Side-chain swaps in an antibody Fv modelled against a DUF6265 domain

A surface that mixes greasy strands with acidic loops poses a double problem: a binder must cover the nonpolar side chains while giving the nearby polar groups partners or access to water. The site examined here, on a DUF6265 domain-containing protein from Bacteroidota, was such a surface. All structures and binding effects described were predicted by computation, and none was measured.

Target sequence: MKKLILIILPLLIFSCKNPAASLVVTEAEATNFDWLLGNWRRTNEQEDRETFESWSKKNKTEYHGFGYTLQNNDTIWKETINLVELNGIWRFEVAGKGETKPTVFKLTKFGKEEFICENPENEFPKLIQYYKEADNLKAMITDEEMKISFNFKKIHSLKKK

Starting Fv: VH: QVQLVQSGAEVRKPGASVKVSCKASGDTFSNHEISWVRQAPGQGLEWMGGIFFFDDKTNYAQAFQGRVTITANESTSTAYMELSSLRSEDTAIYYCARTVAPADFFPYWGAGTLVTVSS VL: DIQMTQSPSTLSASIGDRVTITCRASEGISGGHAWYQQKPGKAPKLLIYKENGLRSGAPSRFSGSGSGTDFTLTISSLQPDDFATYYCQQYYNSPYTFGGGTKLEIK

Structure prediction before any mutation:
Amino acid sequence: MKKLILIILPLLIFSCKNPAASLVVTEAEATNFDWLLGNWRRTNEQEDRETFESWSKKNKTEYHGFGYTLQNNDTIWKETINLVELNGIWRFEVAGKGETKPTVFKLTKFGKEEFICENPENEFPKLIQYYKEADNLKAMITDEEMKISFNFKKIHSLKKK
Amino acid sequence: QVQLVQSGAEVRKPGASVKVSCKASGDTFSNHEISWVRQAPGQGLEWMGGIFFFDDKTNYAQAFQGRVTITANESTSTAYMELSSLRSEDTAIYYCARTVAPADFFPYWGAGTLVTVSS
Amino acid sequence: DIQMTQSPSTLSASIGDRVTITCRASEGISGGHAWYQQKPGKAPKLLIYKENGLRSGAPSRFSGSGSGTDFTLTISSLQPDDFATYYCQQYYNSPYTFGGGTKLEIK
Repeated sequence: MKKLILIILPLLIFSCKNPAASLVVTEAEATNFDWLLGNWRRTNEQEDRETFESWSKKNKTEYHGFGYTLQNNDTIWKETINLVELNGIWRFEVAGKGETKPTVFKLTKFGKEEFICENPENEFPKLIQYYKEADNLKAMITDEEMKISFNFKKIHSLKKK
Repeated sequence: QVQLVQSGAEVRKPGASVKVSCKASGDTFSNHEISWVRQAPGQGLEWMGGIFFFDDKTNYAQAFQGRVTITANESTSTAYMELSSLRSEDTAIYYCARTVAPADFFPYWGAGTLVTVSS
Repeated sequence: DIQMTQSPSTLSASIGDRVTITCRASEGISGGHAWYQQKPGKAPKLLIYKENGLRSGAPSRFSGSGSGTDFTLTISSLQPDDFATYYCQQYYNSPYTFGGGTKLEIK
């Protein structure tokens, strides 16, 4: 009988202790955008404008956003947003006044408190980013030429319109 | 790409009116503003007013109050500027310019429309 | 109305020079300042937005700075293509007003 099996005993010890490869997979990989929820007021804007944005959650795969800008008590900008997962792909679907066909941006990157979505066929913007910085919400829109940043603080309720 | 196509040069007598058009192309959202800026020969730029396609909300510079009317047709993506009670000092190139909402700086300009007011 | 005062009104400079153009607002403006370049027979062209945001197609030798009432456009090393008229603009409150312009001429 050969004693070549003695070399295998150390290897069997290693195979019995494979805990590093079988670590618990956390639910931290589950994507959610709950950090968006609430009512927000833009802080870095022209003196004669007020911009508000509101986010709500319909279910685990669908969030609704609503944004509008007032100038001298008139609404000059309005949009609705669906942040929706379909077939494993998150989409940022935005529609302005009277638009029944949304402009679709695909999420290309996201983390715990950020996402980036893109549509290279759109004129402006081609890229939208949202991220949280402490208690504030930040957004950035850009194309090949321009970058525009928005700062939001959380508020109790929207200004009624 | 975004293009702003303006109507051709105009000649008018004092006291008449002129209407200049600006057609936007390149599939834009209804959420944008078209502004009108004029430049008299050898002079600087002067903002006249603007319109949002969203609800046809207009905003006019005080210097043109009562003489300028800005309108829009959202279905054709066309804005119009009408200036009445023309004087010789209204001789200028009239530009249309487009913002990217929600800001009021102008990344996109038309080529301009020369309006000449002479007797 | 917010008045925009540019200086100088005319500037003669040589290729390679560092050029500075100033713009003063009659009251504080916050986040609502832009610079335009205009060549003869052409529409104005946006260079700088939000005081210091360089449009990505513009040459890196252009920079904007300033806040409150005082704003500056700088060209670090003047090139032949830079001879033009430059306008500042405020878009903080309507009416949105332009400076009188600075004509940059070859020496």

Numbering runs sequentially along each chain and follows no antibody scheme. Binder residues are marked VH or VL, and unmarked residues belong to the target. Each trial was built on, and compared with, the best design so far, called the parent.

Trial 1 swapped VH Gly26 to Ser and VL Tyr96 to Asp. The glycine, in CDR-H1, had grazed Glu123, and the tyrosine, in CDR-L3, had lain loosely against Gln46, Asp48, Arg49 and Gln71. With this pair, predicted binding got worse. The complex could not be modelled reliably, so no new contacts could be read. A carboxylate near Asp48 may have been unwelcome, although the swaps were not tested apart.

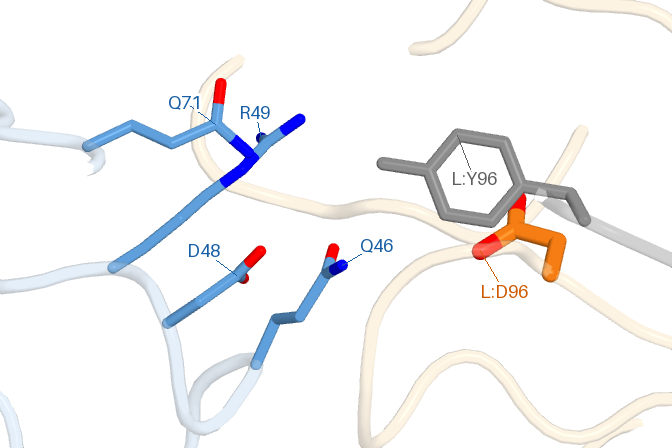
VL Tyr96 to Asp beside Gln46, Asp48, Arg49 and Gln71, with the old side chain gray, the new one orange and target residues blue. Dashes in these pictures mark polar contacts in a single prediction; the description keeps to bonds found in a majority of the models.

Trial 2 swapped VH Ser30 to Asn and VH Phe105 to Gly. The serine had brushed Glu99, while the CDR-H3 phenylalanine had packed against Ile148. On this prediction, the swaps made binding weaker, and the parent was kept. No trustworthy pose emerged. Removing an entire ring from a hydrophobic contact, and loosening the loop with glycine, seemed the likelier cause.

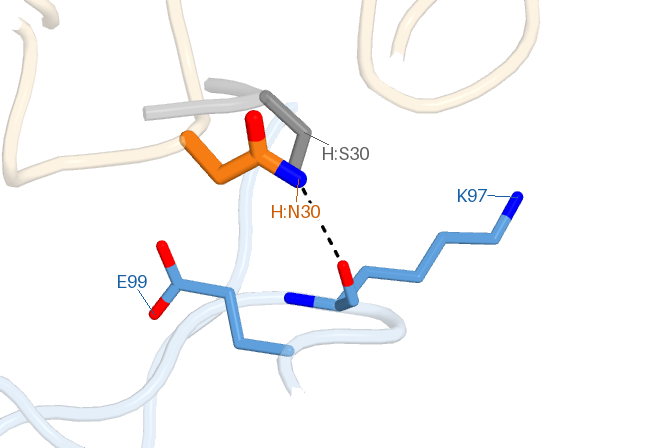
VH Ser30 to Asn, with Lys97 and Glu99.

Trial 3 swapped VL Tyr49 to Leu and VL Tyr92 to Phe. The first, a framework residue, had packed on Lys147 and hydrogen-bonded to its backbone; the second, in CDR-L3, had packed on and hydrogen-bonded to Glu47. The swaps left the Fv a weaker predicted binder. Its placement was uncertain, but neither replacement carried a hydroxyl, so lost hydrogen bonding was a plausible explanation.

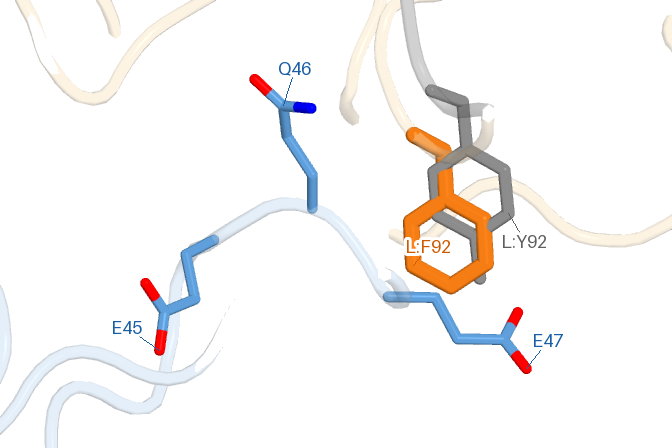
VL Tyr92 to Phe, with Glu45, Gln46 and Glu47.

Trial 4 swapped VL Ser56 to Asp and VL Tyr96 to His. The CDR-L2 serine had rested on Glu145 and hydrogen-bonded to the backbone of Glu144 and Glu145; the tyrosine had only skirted Gln46, Asp48, Arg49 and Gln71. Computed binding was weakened relative to the parent, again without a dependable pose. Aspartate may have been repelled by the glutamates, though the histidine could also have contributed.

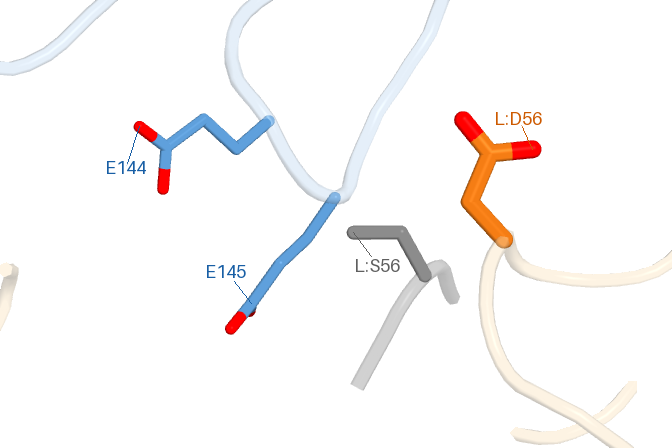
VL Ser56 to Asp, with Glu144 and Glu145.

Trial 5 swapped VH Thr28 to Asn and VH Asn31 to Gly, both in CDR-H1. The threonine had made no lasting contact, whereas the asparagine had packed on Trp77 and hydrogen-bonded to the Lys78 backbone. Here predicted binding got worse, and the starting design remained the parent. The model settled on no credible pose. This parent may have depended on those asparagine contacts.

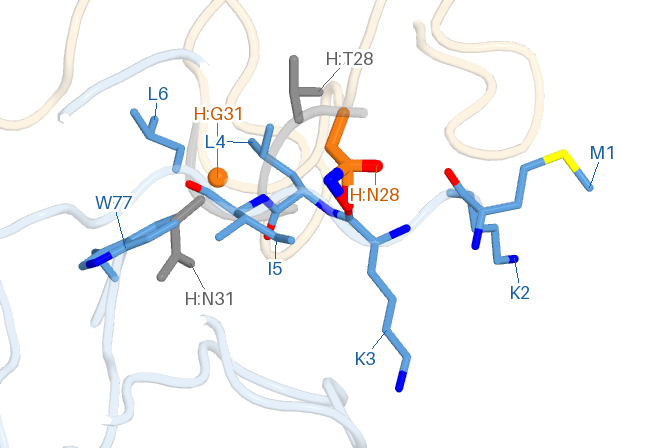
VH Asn31 to Gly and VH Thr28 to Asn, with Met1 through Leu6 and Trp77.

Trial 6 swapped VH Pro102 to Leu in CDR-H3. The proline had packed on Phe150 and made a backbone hydrogen bond to Arg49. On this prediction, the swap made binding far stronger, and the variant became the parent. Leucine kept the bond to Arg49 and packed on Thr69 and Trp77. Elsewhere, VH Ala101 came to rest on Ile148, VH Lys57 reached Ile76, and the VL Ser94 backbone bonded to Asp48. The longer, branched side chain probably filled nonpolar space that proline could not reach, helping to seat the neighbouring loops.

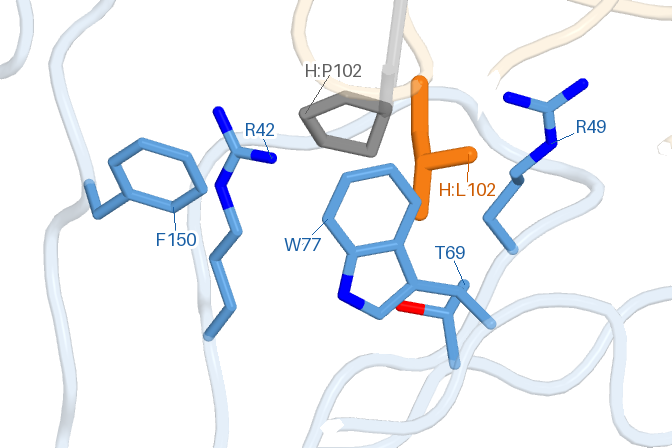
VH Pro102 to Leu, with Arg42, Arg49, Thr69, Trp77 and Phe150.

Trial 7 swapped VH Asn31 to Gly alone. In the new parent, this asparagine had packed on Trp77 without bonding to Lys78. The swap left the Fv an about equally good binder in the model, and it was not adopted. Glycine scarcely reached Trp77. With VH Leu102 now covering that ring, the asparagine was apparently dispensable.

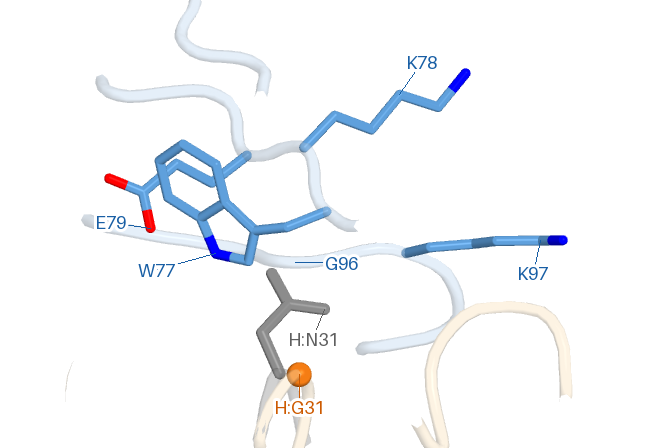
VH Asn31 to Gly, with Trp77, Lys78, Glu79, Gly96 and Lys97.

Trial 8 swapped VH Ser30 to Leu and VH Ala101 to Ile. The serine had hydrogen-bonded to Glu99, and the alanine had packed on Ile148. Computed binding was greatly weakened relative to the parent. Leucine merely grazed Lys97, and isoleucine lay against Trp77 instead of Ile148. The salt bridge from VH Asp55 to Lys97 disappeared, as did hydrogen bonds from the VH Asp104 backbone to Gln46 and from VL Tyr96 to Arg49. Such scattered losses suggested that isoleucine crowded CDR-H3 out of position, although losing the serine may have added to the cost.

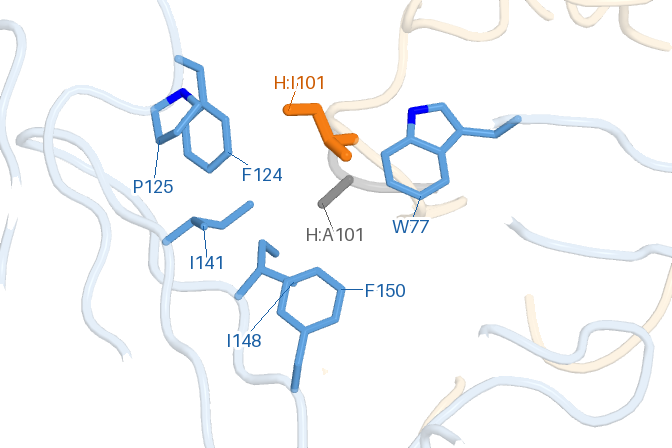
VH Ala101 to Ile, with Trp77, Phe124, Pro125, Ile141, Ile148 and Phe150.

Trial 9 swapped VH Leu102 to Tyr. The leucine had packed on Thr69 and Trp77, with its backbone bonded to Arg49. With tyrosine, predicted binding got worse, so leucine stayed. The ring packed on Trp77, Glu79 and Ile141 and hydrogen-bonded to Glu79, but the Fv shifted. Despite fresh contacts with Met146 and Gln46, it lost the backbone bond to Arg49, the VH Glu33 salt bridge to that arginine, and the packing of VH Phe52 and VH Phe54 on Ile76. Tyrosine was probably too large for the space leucine occupied.

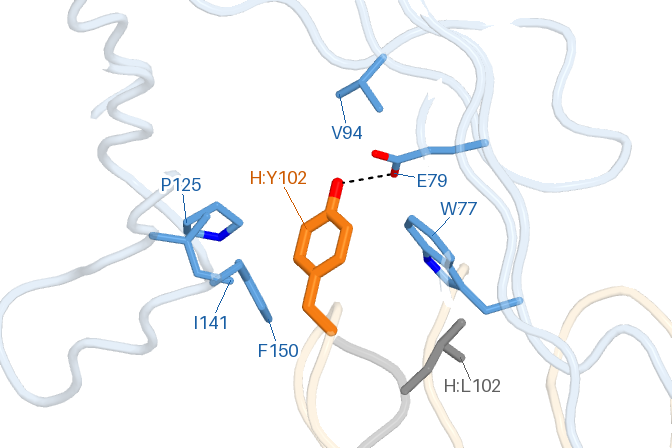
VH Leu102 to Tyr, with the old binder laid onto the new pose beside Trp77, Glu79, Val94, Pro125, Ile141 and Phe150.

Trial 10 swapped VH Lys57 to Thr and VL Gly32 to Tyr. The CDR-H2 lysine had packed on Asp74 and Ile76, while the CDR-L1 glycine had no steady contact. On this prediction, the pair made binding stronger, and both were carried forward. Threonine touched Asp74 and Ile76 only lightly, but tyrosine packed on Glu45 and Gln46 and hydrogen-bonded to the backbone of Asn44 and Glu45. VH Phe52 gained contact with Gln71, VL Tyr92 with Gln46 and VL Glu51 with Ser149, while the VH Asp55 bridge to Lys97 lapsed. The tyrosine's new hold on the loop was an appealing explanation, but it was never tested alone.

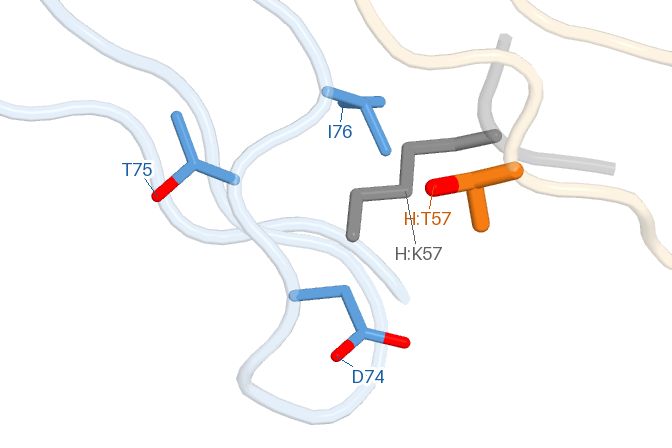
VH Lys57 to Thr, with Asp74, Thr75 and Ile76.

Trial 11 swapped VH Ser30 to Asn and VH Phe52 to Ile. The serine now had no stable partner, and the CDR-H2 phenylalanine had packed on Arg49, Gln71 and Ile76. The swaps left the Fv about as good a predicted binder, and neither was retained. Asparagine bonded to the Lys97 backbone, while isoleucine kept only Ile76. VH Ala101 slipped off Ile148, and VH Leu102 off Thr69. The new hydrogen bond may have offset the thinner packing.

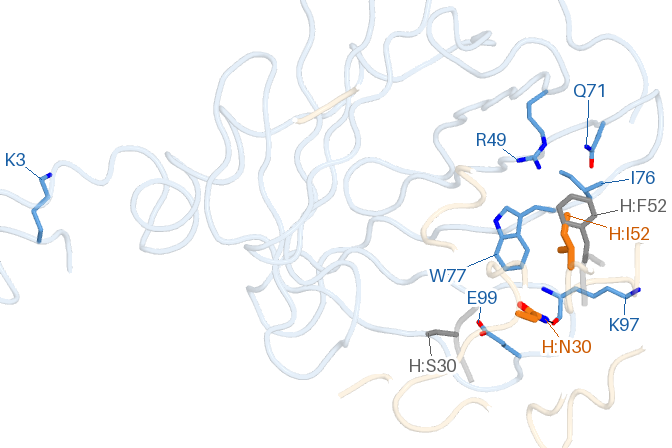
VH Phe52 to Ile and VH Ser30 to Asn, with Lys3, Arg49, Gln71, Ile76, Trp77, Lys97 and Glu99.

Trial 12 swapped VH Asp55 to Thr and VL Asn93 to Arg. The CDR-H2 aspartate had made glancing contact with Thr75 and Lys97, as had the CDR-L3 asparagine with Glu47 and Asp48. Computed binding was improved relative to the parent, and this variant replaced it. Threonine packed on Ile76, and arginine formed a salt bridge with Glu47. VH Phe29 gained Pro125, although VH Phe54 left Ile76 and Lys78, and VH Val2 left Glu123. Each new side chain appeared to suit its surroundings, with a methyl group beside isoleucine and a positive charge beside glutamate, but their shares could not be separated.

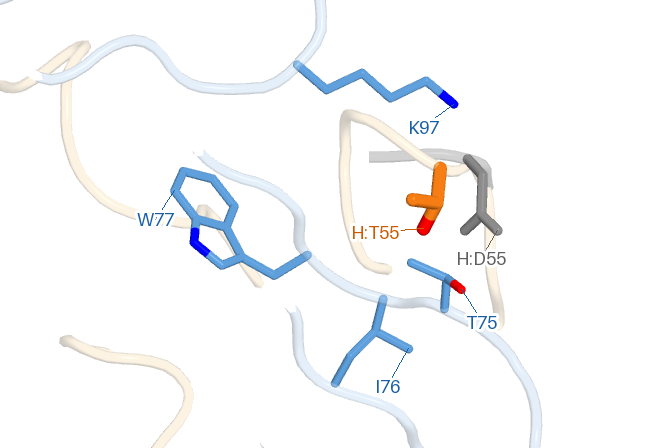
VH Asp55 to Thr, with Thr75, Ile76, Trp77 and Lys97.

Trial 13 swapped VH Asn31 to Arg and VH Thr55 to Ser. The asparagine had by now no consistent contact, and the threonine had packed on Ile76. Predicted binding stayed about where it was, and the parent stood. Arginine packed on Trp77 and formed a salt bridge with Glu99, while serine only brushed Thr75 and Ile76. VH Phe54 settled on Ile76, Lys78 and Lys97, but VH Phe29 withdrew from Val94, Thr103 and Pro125. Gains and losses seemed to cancel.

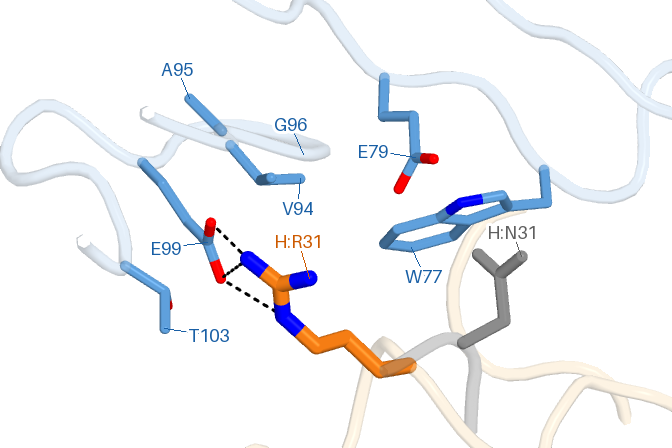
VH Asn31 to Arg, with Trp77, Glu79, Val94, Ala95, Gly96, Glu99 and Thr103.

Trial 14 swapped VH Phe54 to Val and VL Arg93 to Ala. The phenylalanine had packed on Trp77, and the arginine had paired with Glu47. On this prediction, the swaps made binding hardly any different, and they were not kept. Valine packed on Lys97 and alanine on Glu47, while VH Phe29 lost Val94 and Pro125, and VH Asp27 approached the like-charged Glu123. The contacts did not explain this tolerance, which cautioned against crediting the earlier gain to the arginine's salt bridge.

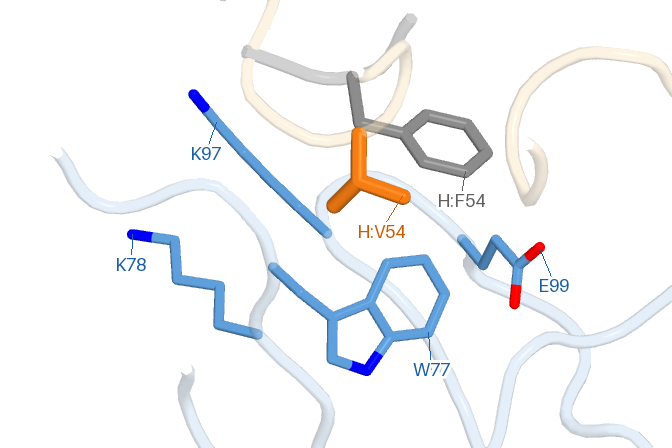
VH Phe54 to Val, with Trp77, Lys78, Lys97 and Glu99.

The best design overall came from trial 12 and carried VH Thr55, VH Thr57, VH Leu102, VL Tyr32 and VL Arg93. Its interface was modelled with confidence, and its predicted binding was far better than that of the starting Fv.

Best design: VH: QVQLVQSGAEVRKPGASVKVSCKASGDTFSNHEISWVRQAPGQGLEWMGGIFFFTDTTNYAQAFQGRVTITANESTSTAYMELSSLRSEDTAIYYCARTVALADFFPYWGAGTLVTVSS VL: DIQMTQSPSTLSASIGDRVTITCRASEGISGYHAWYQQKPGKAPKLLIYKENGLRSGAPSRFSGSGSGTDFTLTISSLQPDDFATYYCQQYYRSPYTFGGGTKLEIK

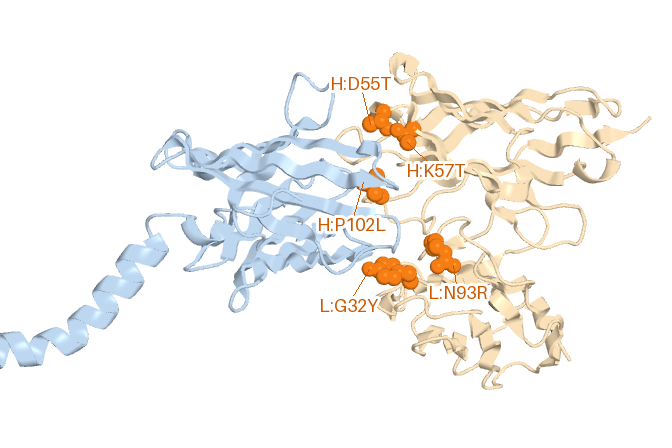
The whole final complex, with the target pale blue, the binder pale orange and the side chains that differ from the start as orange spheres.

The predictions favored a nonpolar CDR-H3 of closely matched size. The clearest preference was for leucine over proline or tyrosine at VH 102, against Thr69, Ile76 and Trp77. Beside it, a small VH Ala101, together with VH Val100, VH Phe105 and VH Pro107, covered Phe124, Met146 and Ile148, and VH Asp104 paired with Arg49. In the best design, threonines at VH 55 and VH 57 packed on Ile76, and VH Phe29 covered a patch around Val94 and Pro125.

Along the polar rim, the favored design offered hydrogen bonds and positive charge: VL Tyr32, VL Tyr91, VL Tyr92, VL Arg93 and VL Tyr96 met the loop from Asn44 to Asp48, while VL Tyr49, VL Arg55 and VL Ser56 held Glu144 to Lys147. VH 31 tolerated glycine once VH Leu102 was present, and paired swaps suggested latitude at VH 52, VH 54 and VL 93. The predictions disfavored an aromatic ring as large as tyrosine at VH 102. On the less certain evidence of paired swaps, they also argued against enlarging VH Ala101, removing the VH Phe105 ring, stripping the VL tyrosine hydroxyls and placing carboxylates beside the acidic loops.